Scientist: The target is a DUF4422 domain-containing protein from Bacillota, possibly just one domain of it.

Target sequence: MNIVLTKKQVEKLLEKAPVILPKKRNYYIETIKSHYTHSHYRKPLEVLRQVLKNDYPKYLSFFDDLMNKRSAHMFNMFIMKTPYFNEYCEFVFSVLSKVEKQIDISNYSVQEARVFGYLSELLMDTWINTKSDLSMDTLTNTNQVTYIECNWIQIGKRKLFKKALVFLKRKFLSNVGKDETHFSS

Starting minibinder: MKLRKWKFLVYRDEDYVIGEFVVLPNRTREEIADALAAGFLADGDFDDEEEAREAAEEFLEELEEN

Colleague: Every structure and outcome here comes from computer prediction, with nothing measured in a lab.

Scientist: What does K7L/F8H/L24W/E58G do to the binder?

Colleague: It is predicted to weaken binding, so the start remains the running best. In the binder's first strand, Phe8 lies against the target's Phe78, Phe85, Tyr88, Cys89, Val92 and Phe93. The more polar His8 holds none of them, probably a poor match for so oily a patch. The pose shifts, and Leu7 takes over part of that surface. Gly58 also gives up a salt bridge to the target's Arg158, while Trp24 only grazes the target.

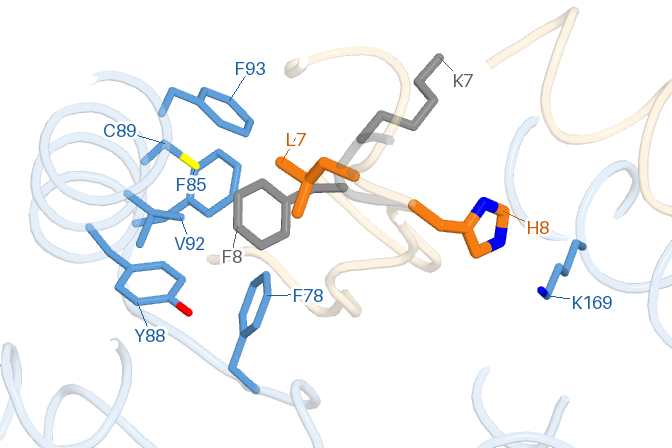
F8H and K7L near the target's Phe78, Phe85 and Phe93, with old side chains gray, new ones orange and target residues blue. These views use one predicted model apiece and draw its polar contacts as dashes; the description keeps to bonds found in a majority of the models.

Scientist: How about Y11K/V17Y/L36Y/E62K?

Colleague: That candidate ranks lower. On the binder's second strand, Tyr17 keeps valine's backbone hydrogen bond to the target's Met80. But in the first helix, Tyr36 loses leucine's packing against the target's Ala164 and Leu168, and in the second, Lys62 leaves its Phe161. Lys11 finds no steady partner, and the pose moves. Looser helix packing may be the cost, though no substitution is isolated.

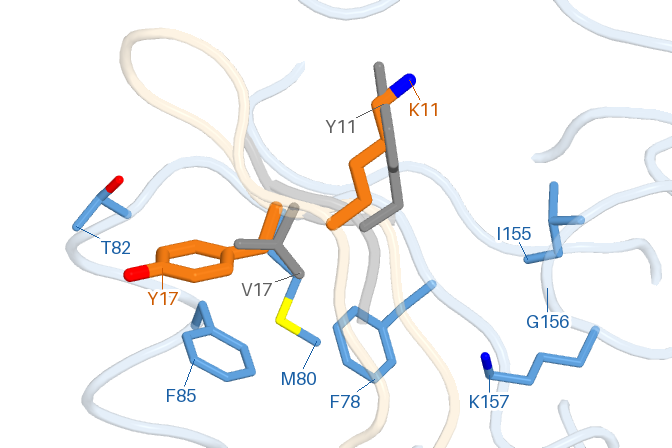
V17Y and Y11K beside the target's Met80, Thr82, Phe85 and Lys157.

Scientist: And R4K/L24A/P25K/F46L, all in the binder's loops?

Colleague: It ranks far lower, with no reliable placement on the target. Beforehand, the binder's Pro25 rests on the target's Phe172 and Leu173, and Phe46 on its Leu160, while Arg4 and Leu24 make only glancing contact. Removing proline may loosen its loop, but there are no dependable new contacts to check that against.

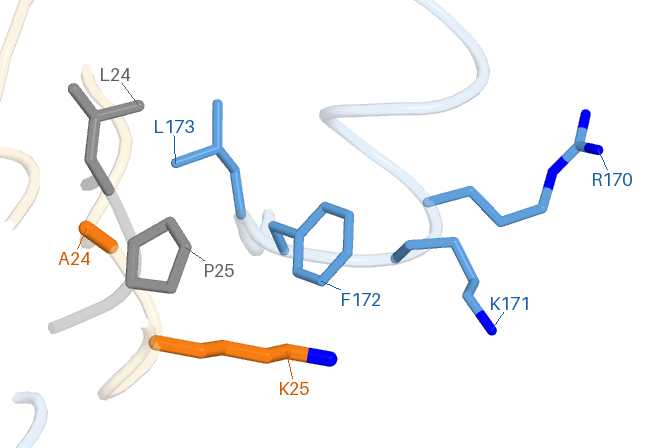
P25K and L24A with the target's Lys171, Phe172 and Leu173.

Scientist: What happens with W6F/Y11E/F40Y/E62N?

Colleague: This is predicted to strengthen binding and becomes the running best. In the binder's first strand, Phe6 keeps tryptophan's hydrophobic partners, the target's Phe93, Leu96 and Phe116, while letting go of Ser97 and Glu100. Where Tyr11 only brushed the target's Lys157, Glu11 lies against Lys157 and Arg158 and hydrogen-bonds to the arginine's backbone. An acid plausibly suits that basic loop.

In the first helix, Tyr40 adds a hydroxyl and a hydrogen bond to the backbone of the target's Leu160, and trades Ala164 for Phe167. Asn62 stays on the target's Phe161. The new hydrogen bonds may help, but the credit belongs to the set.

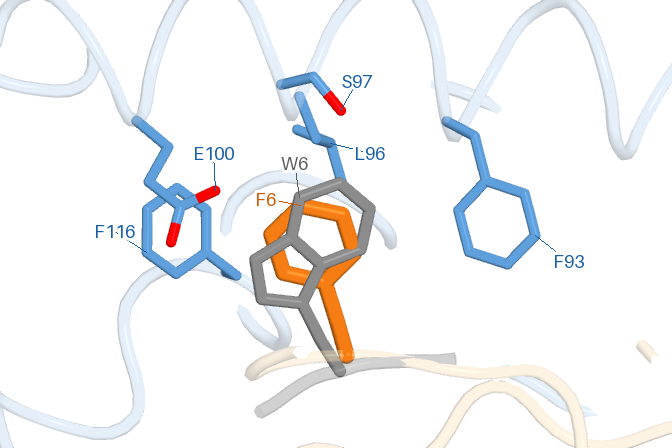
W6F among the target's Phe93, Leu96, Ser97, Glu100 and Phe116.

Scientist: From there, what about E11Q/F21Y/V22E/F46Y?

Colleague: Binding is predicted to weaken sharply, and no trustworthy pose emerges. In the running best, Phe21 of the second strand nestles among the target's Val92, Leu96, Phe116 and Gly117, and Val22 touches its Leu165. A hydroxyl and a charge may be hard to bury there. Position 11 also loses its charge and position 46 gains a hydroxyl, so the cause stays open.

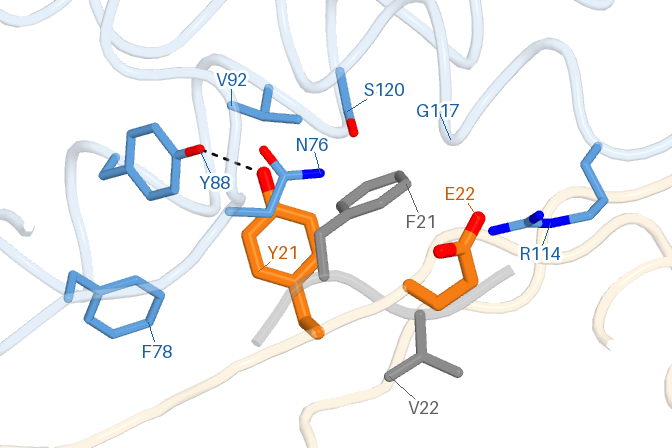
F21Y and V22E near the target's Asn76, Val92, Gly117 and Ser120.

Scientist: How does E20D/V22F/A35G/L36F fare?

Colleague: It ranks much lower. The shorter Asp20 lacks glutamate's salt bridge to the target's Lys157. Phe22 moves from the target's Leu165 to Leu168, and Phe36 retains only Leu168, losing Ala164 and Phe167. Gly35 drops alanine's contact with the target's Phe172, and the binder's Tyr40 loses its hydrogen bond. Bulky rings and a helix-loosening glycine could together upset the fit.

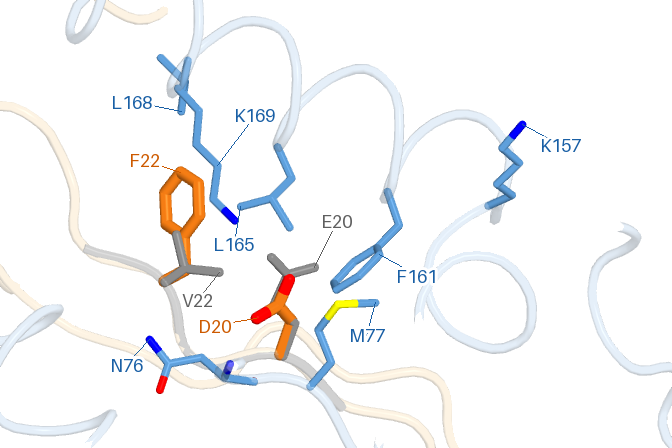
E20D and V22F with the target's Met77, Lys157, Leu165 and Leu168.

Scientist: What is the prediction for R4D/E20K/F21R/V23I?

Colleague: Much weaker binding is predicted. The binder's Arg21 keeps the backbone pairing with the target's Asn76 and hydrogen-bonds to Ser120, but abandons phenylalanine's packing on Val92, Leu96 and Phe116. That seems a poor exchange in a largely nonpolar pocket. Lys20 forfeits the salt bridge to the target's Lys157, and Asp4 the hydrogen bond to its Ser97. Ile23 settles against the target's Gly117 in a shifted pose.

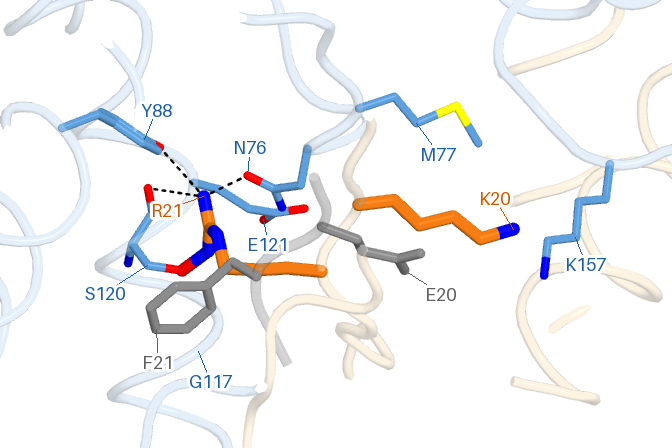
F21R and E20K near the target's Asn76, Met77, Ser120 and Lys157.

Scientist: And F6I/F8D/E11H/Y40E?

Colleague: This candidate ranks far below the running best and adopts a different pose. The binder's Ile6 only skims the target's Phe93, and Asp8 ends up by its Leu168, away from the aromatic patch. His11 and Glu40 have no lasting contacts, so the backbone hydrogen bonds made from both positions vanish. Swapping packed rings for acids probably removes much of what holds the binder in place.

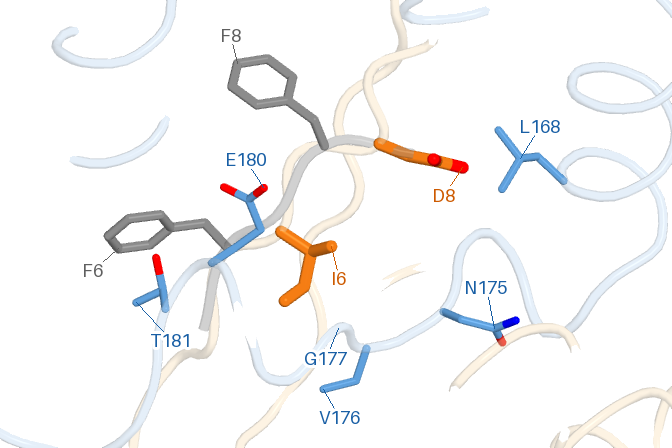
F8D and F6I with the target's Leu168, Asn175 and Val176, the old binder overlaid on the new pose.

Scientist: What does F6L do alone?

Colleague: It is predicted to bind far more weakly. The binder's Leu6 keeps the target's Phe116 but no longer packs against Phe93 or Leu96, and the binder's Phe21 loses the target's Phe116 and Gly117. With only one substitution, the drop belongs to this position. Since tryptophan and phenylalanine both serve, hydrophobicity alone seems insufficient, and a broad aromatic ring may be needed to span the site.

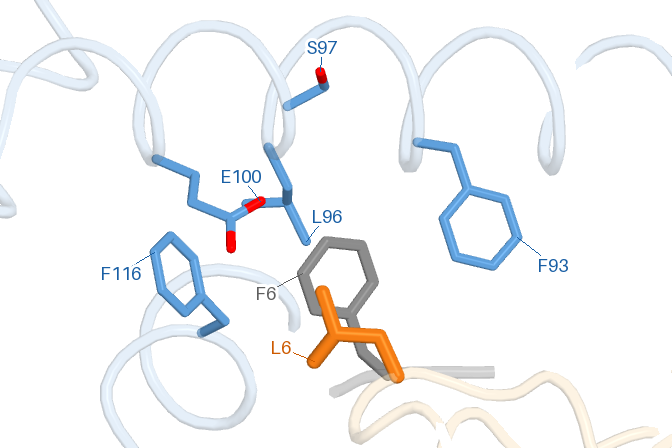
F6L beside the target's Phe93, Leu96 and Phe116.

Scientist: What about K7Q/P25G/G39A/Y40F?

Colleague: It ranks lower. Without the hydroxyl, the binder's Phe40 cannot hydrogen-bond to the backbone of the target's Leu160, and it goes back from Phe167 to Ala164. Ala39 picks up the target's Phe167, but Gly25 loses proline's contact with Phe172. Gln7, like lysine, hardly meets the target. This fits a useful role for Tyr40, although the lost proline could matter as much.

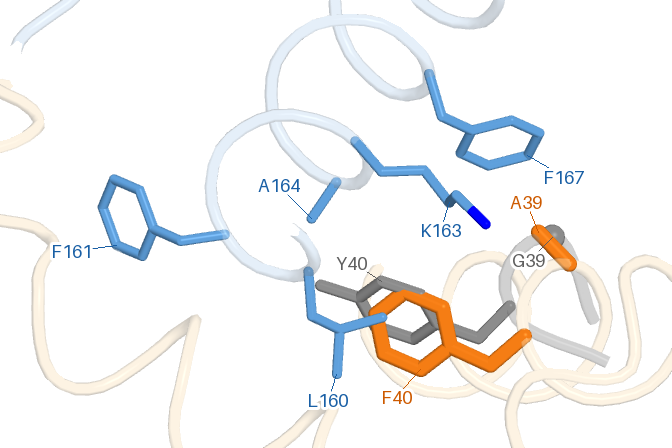
Y40F and G39A against the target's Leu160, Ala164 and Phe167.

Scientist: How does L36D/G39M/Y40L/E58Q compare?

Colleague: These substitutions are predicted to weaken binding. As the pose shifts, the binder's Asp36 leaves the target's Ala164, Phe167 and Leu168 for a hydrogen bond to Gln111 and a salt bridge to Arg114. Leu40 loses tyrosine's contacts, Met39 makes no steady ones, and Gln58 lacks the salt bridge to the target's Arg158. The new polar pairs apparently cannot make up for those losses.

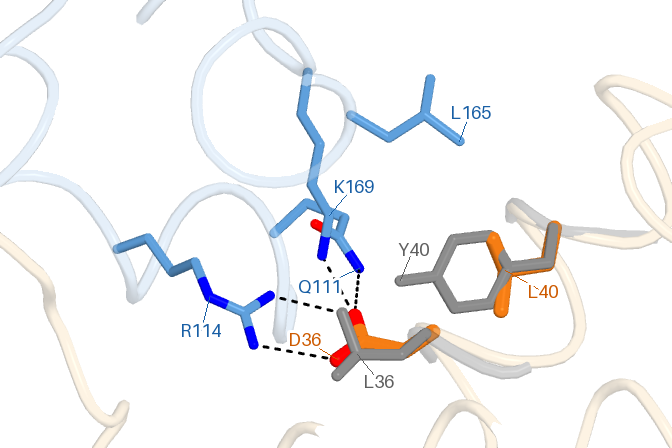
L36D and Y40L with the target's Gln111, Arg114 and Leu165, the old binder superposed on the new pose.

Scientist: And R4L/F8K/E11Q/F46Y?

Colleague: The ranking falls a long way. The binder's Lys8 keeps none of phenylalanine's packing, so lysine, like histidine and aspartate, appears ill suited to the aromatic patch. Leu4 and Gln11 lose their hydrogen bonds to the target's Ser97 and Arg158, and Tyr46 leaves its Leu160. With the pose displaced as well, the blame cannot be pinned on position 8 alone.

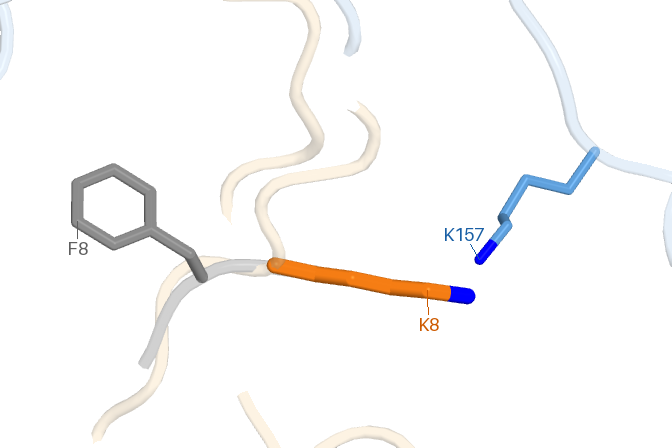
F8K and the target's Lys157, with the old binder laid over the new pose.

Scientist: What comes of N26E/I32L/L36I/E64N?

Colleague: It is predicted to bind more tightly and becomes the running best. In the binder's first helix, Leu32 keeps the target's Leu168 and adds Phe172, while Ile36 holds Ala164 and Leu168 but releases Phe167. Both remain aliphatic, so they may simply fit this hydrophobic surface better as a pair. In the loops, Glu26 has no steady contact, and Asn64 comes lightly against the target's Phe85, Cys89 and Phe93. The binder's Lys5 also gains the target's Phe116. No single substitution can claim the gain.

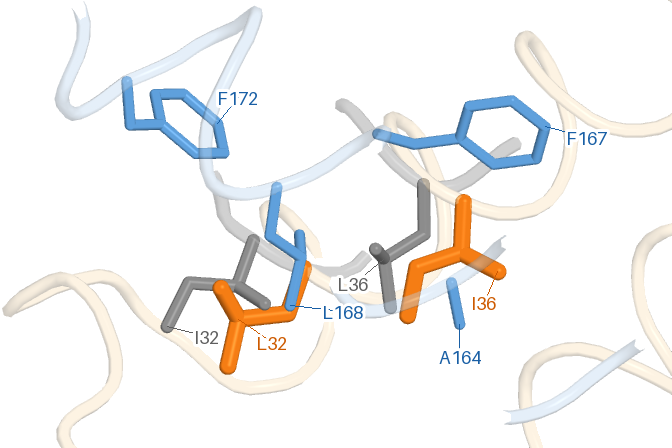
L36I and I32L facing the target's Ala164, Phe167, Leu168 and Phe172.

Scientist: What about K7A in the binder's first strand?

Colleague: It ranks higher and is carried forward as the running best. Lysine and alanine both only graze the target's Phe93. Elsewhere, the binder's Phe59 regains the target's Leu168, while Phe6 loses its Glu100 and Glu20 its Lys157. The gain belongs to this substitution, but the contacts do not clearly explain it.

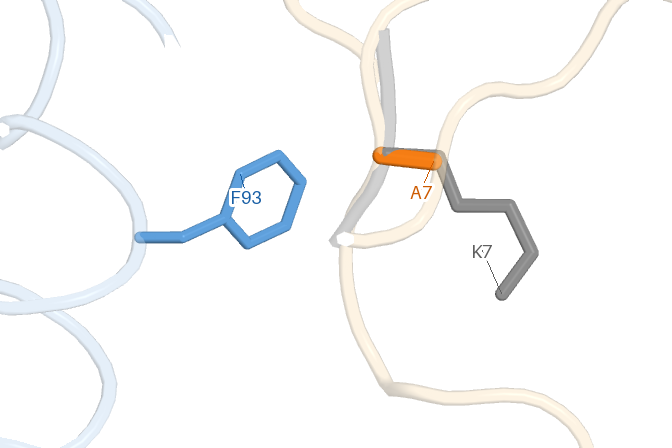
K7A near the target's Phe93.

Scientist: And R27K?

Colleague: Predicted binding is essentially unchanged, so the running best keeps Arg27. Both residues lie against the target's Phe172 from a binder loop, suggesting that either long, basic side chain will do. The binder's Glu11 loses packing on the target's Lys157, and Val23 on its Arg114, without evident cost.

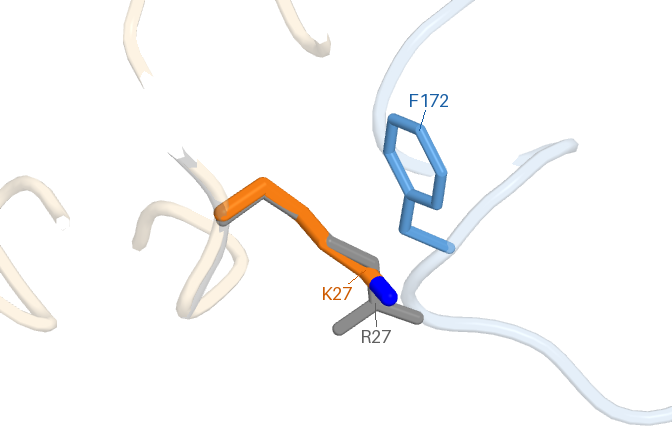
R27K beside the target's Phe172.

Scientist: What does R4Y/F8V/F21Q/L24R give?

Colleague: It ranks far lower, and the binder has no dependable position. Val8 and Gln21 replace the rings that fill neighboring hydrophobic sites around the target's Val92, one with something smaller and one with something polar. That is a likely cause, though Tyr4 also replaces the arginine bonded to the target's Ser97, and Arg24 adds a loop charge.

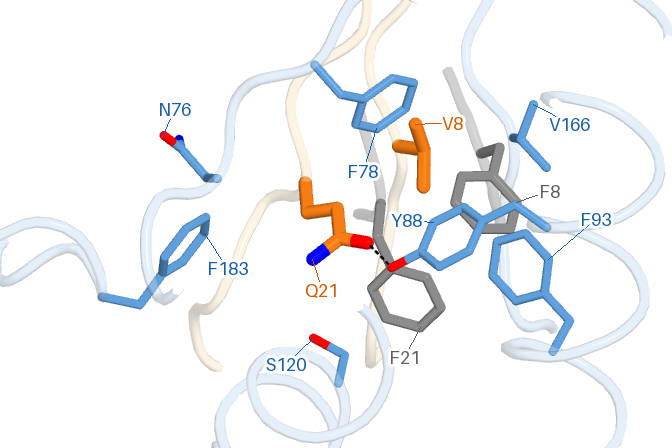
F21Q and F8V with the target's Asn76, Phe78, Tyr88 and Phe93.

Scientist: Which design is best overall?

Colleague: The one carrying W6F/K7A/Y11E/N26E/I32L/L36I/F40Y/E62N/E64N. It ranks far above the start, with a confidently predicted interface.

Final sequence: MKLRKFAFLVERDEDYVIGEFVVLPERTREELADAIAAGYLADGDFDDEEEAREAAEEFLENLNEN

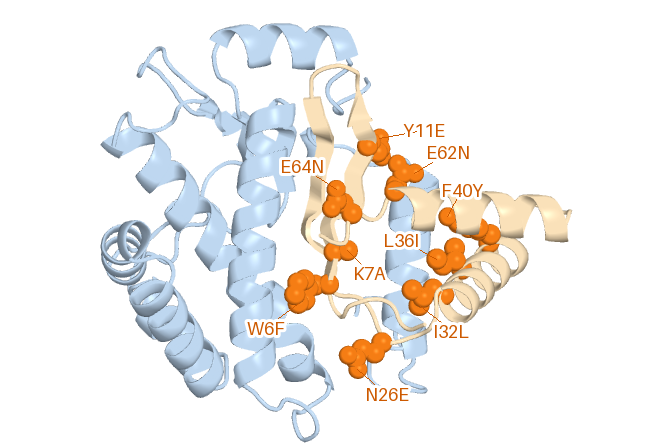
The whole final complex, with the target pale blue, the binder pale orange and side chains that differ from the start as orange spheres.

Scientist: So what does this target want from a binder?

Colleague: The predictions favor a strand that pairs through binder positions 17, 19 and 21 with the target's Met80, Phe78 and Asn76. They favor aromatic rings at binder positions 6, 8 and 21, covering the hydrophobic surface that includes the target's Phe85, Val92, Phe93, Leu96 and Phe116. Alanine is preferred to lysine at binder position 7.

Against the target's stretch from Leu160 to Leu173, they favor aliphatic side chains at binder positions 22, 32 and 36, along with Pro25, Phe46, Phe59 and a hydrogen-bonding Tyr40. Acids at binder positions 11, 43, 45 and 58 complement the target's Lys157, Arg158 and Lys163.

They disfavor leucine at binder position 6, polar or charged replacements at 8 and 21, and rings or a charge at 36. Only the preferences at 6 and 7, and the tolerance at 27, rest on single substitutions; the others are inferred from contacts and grouped changes.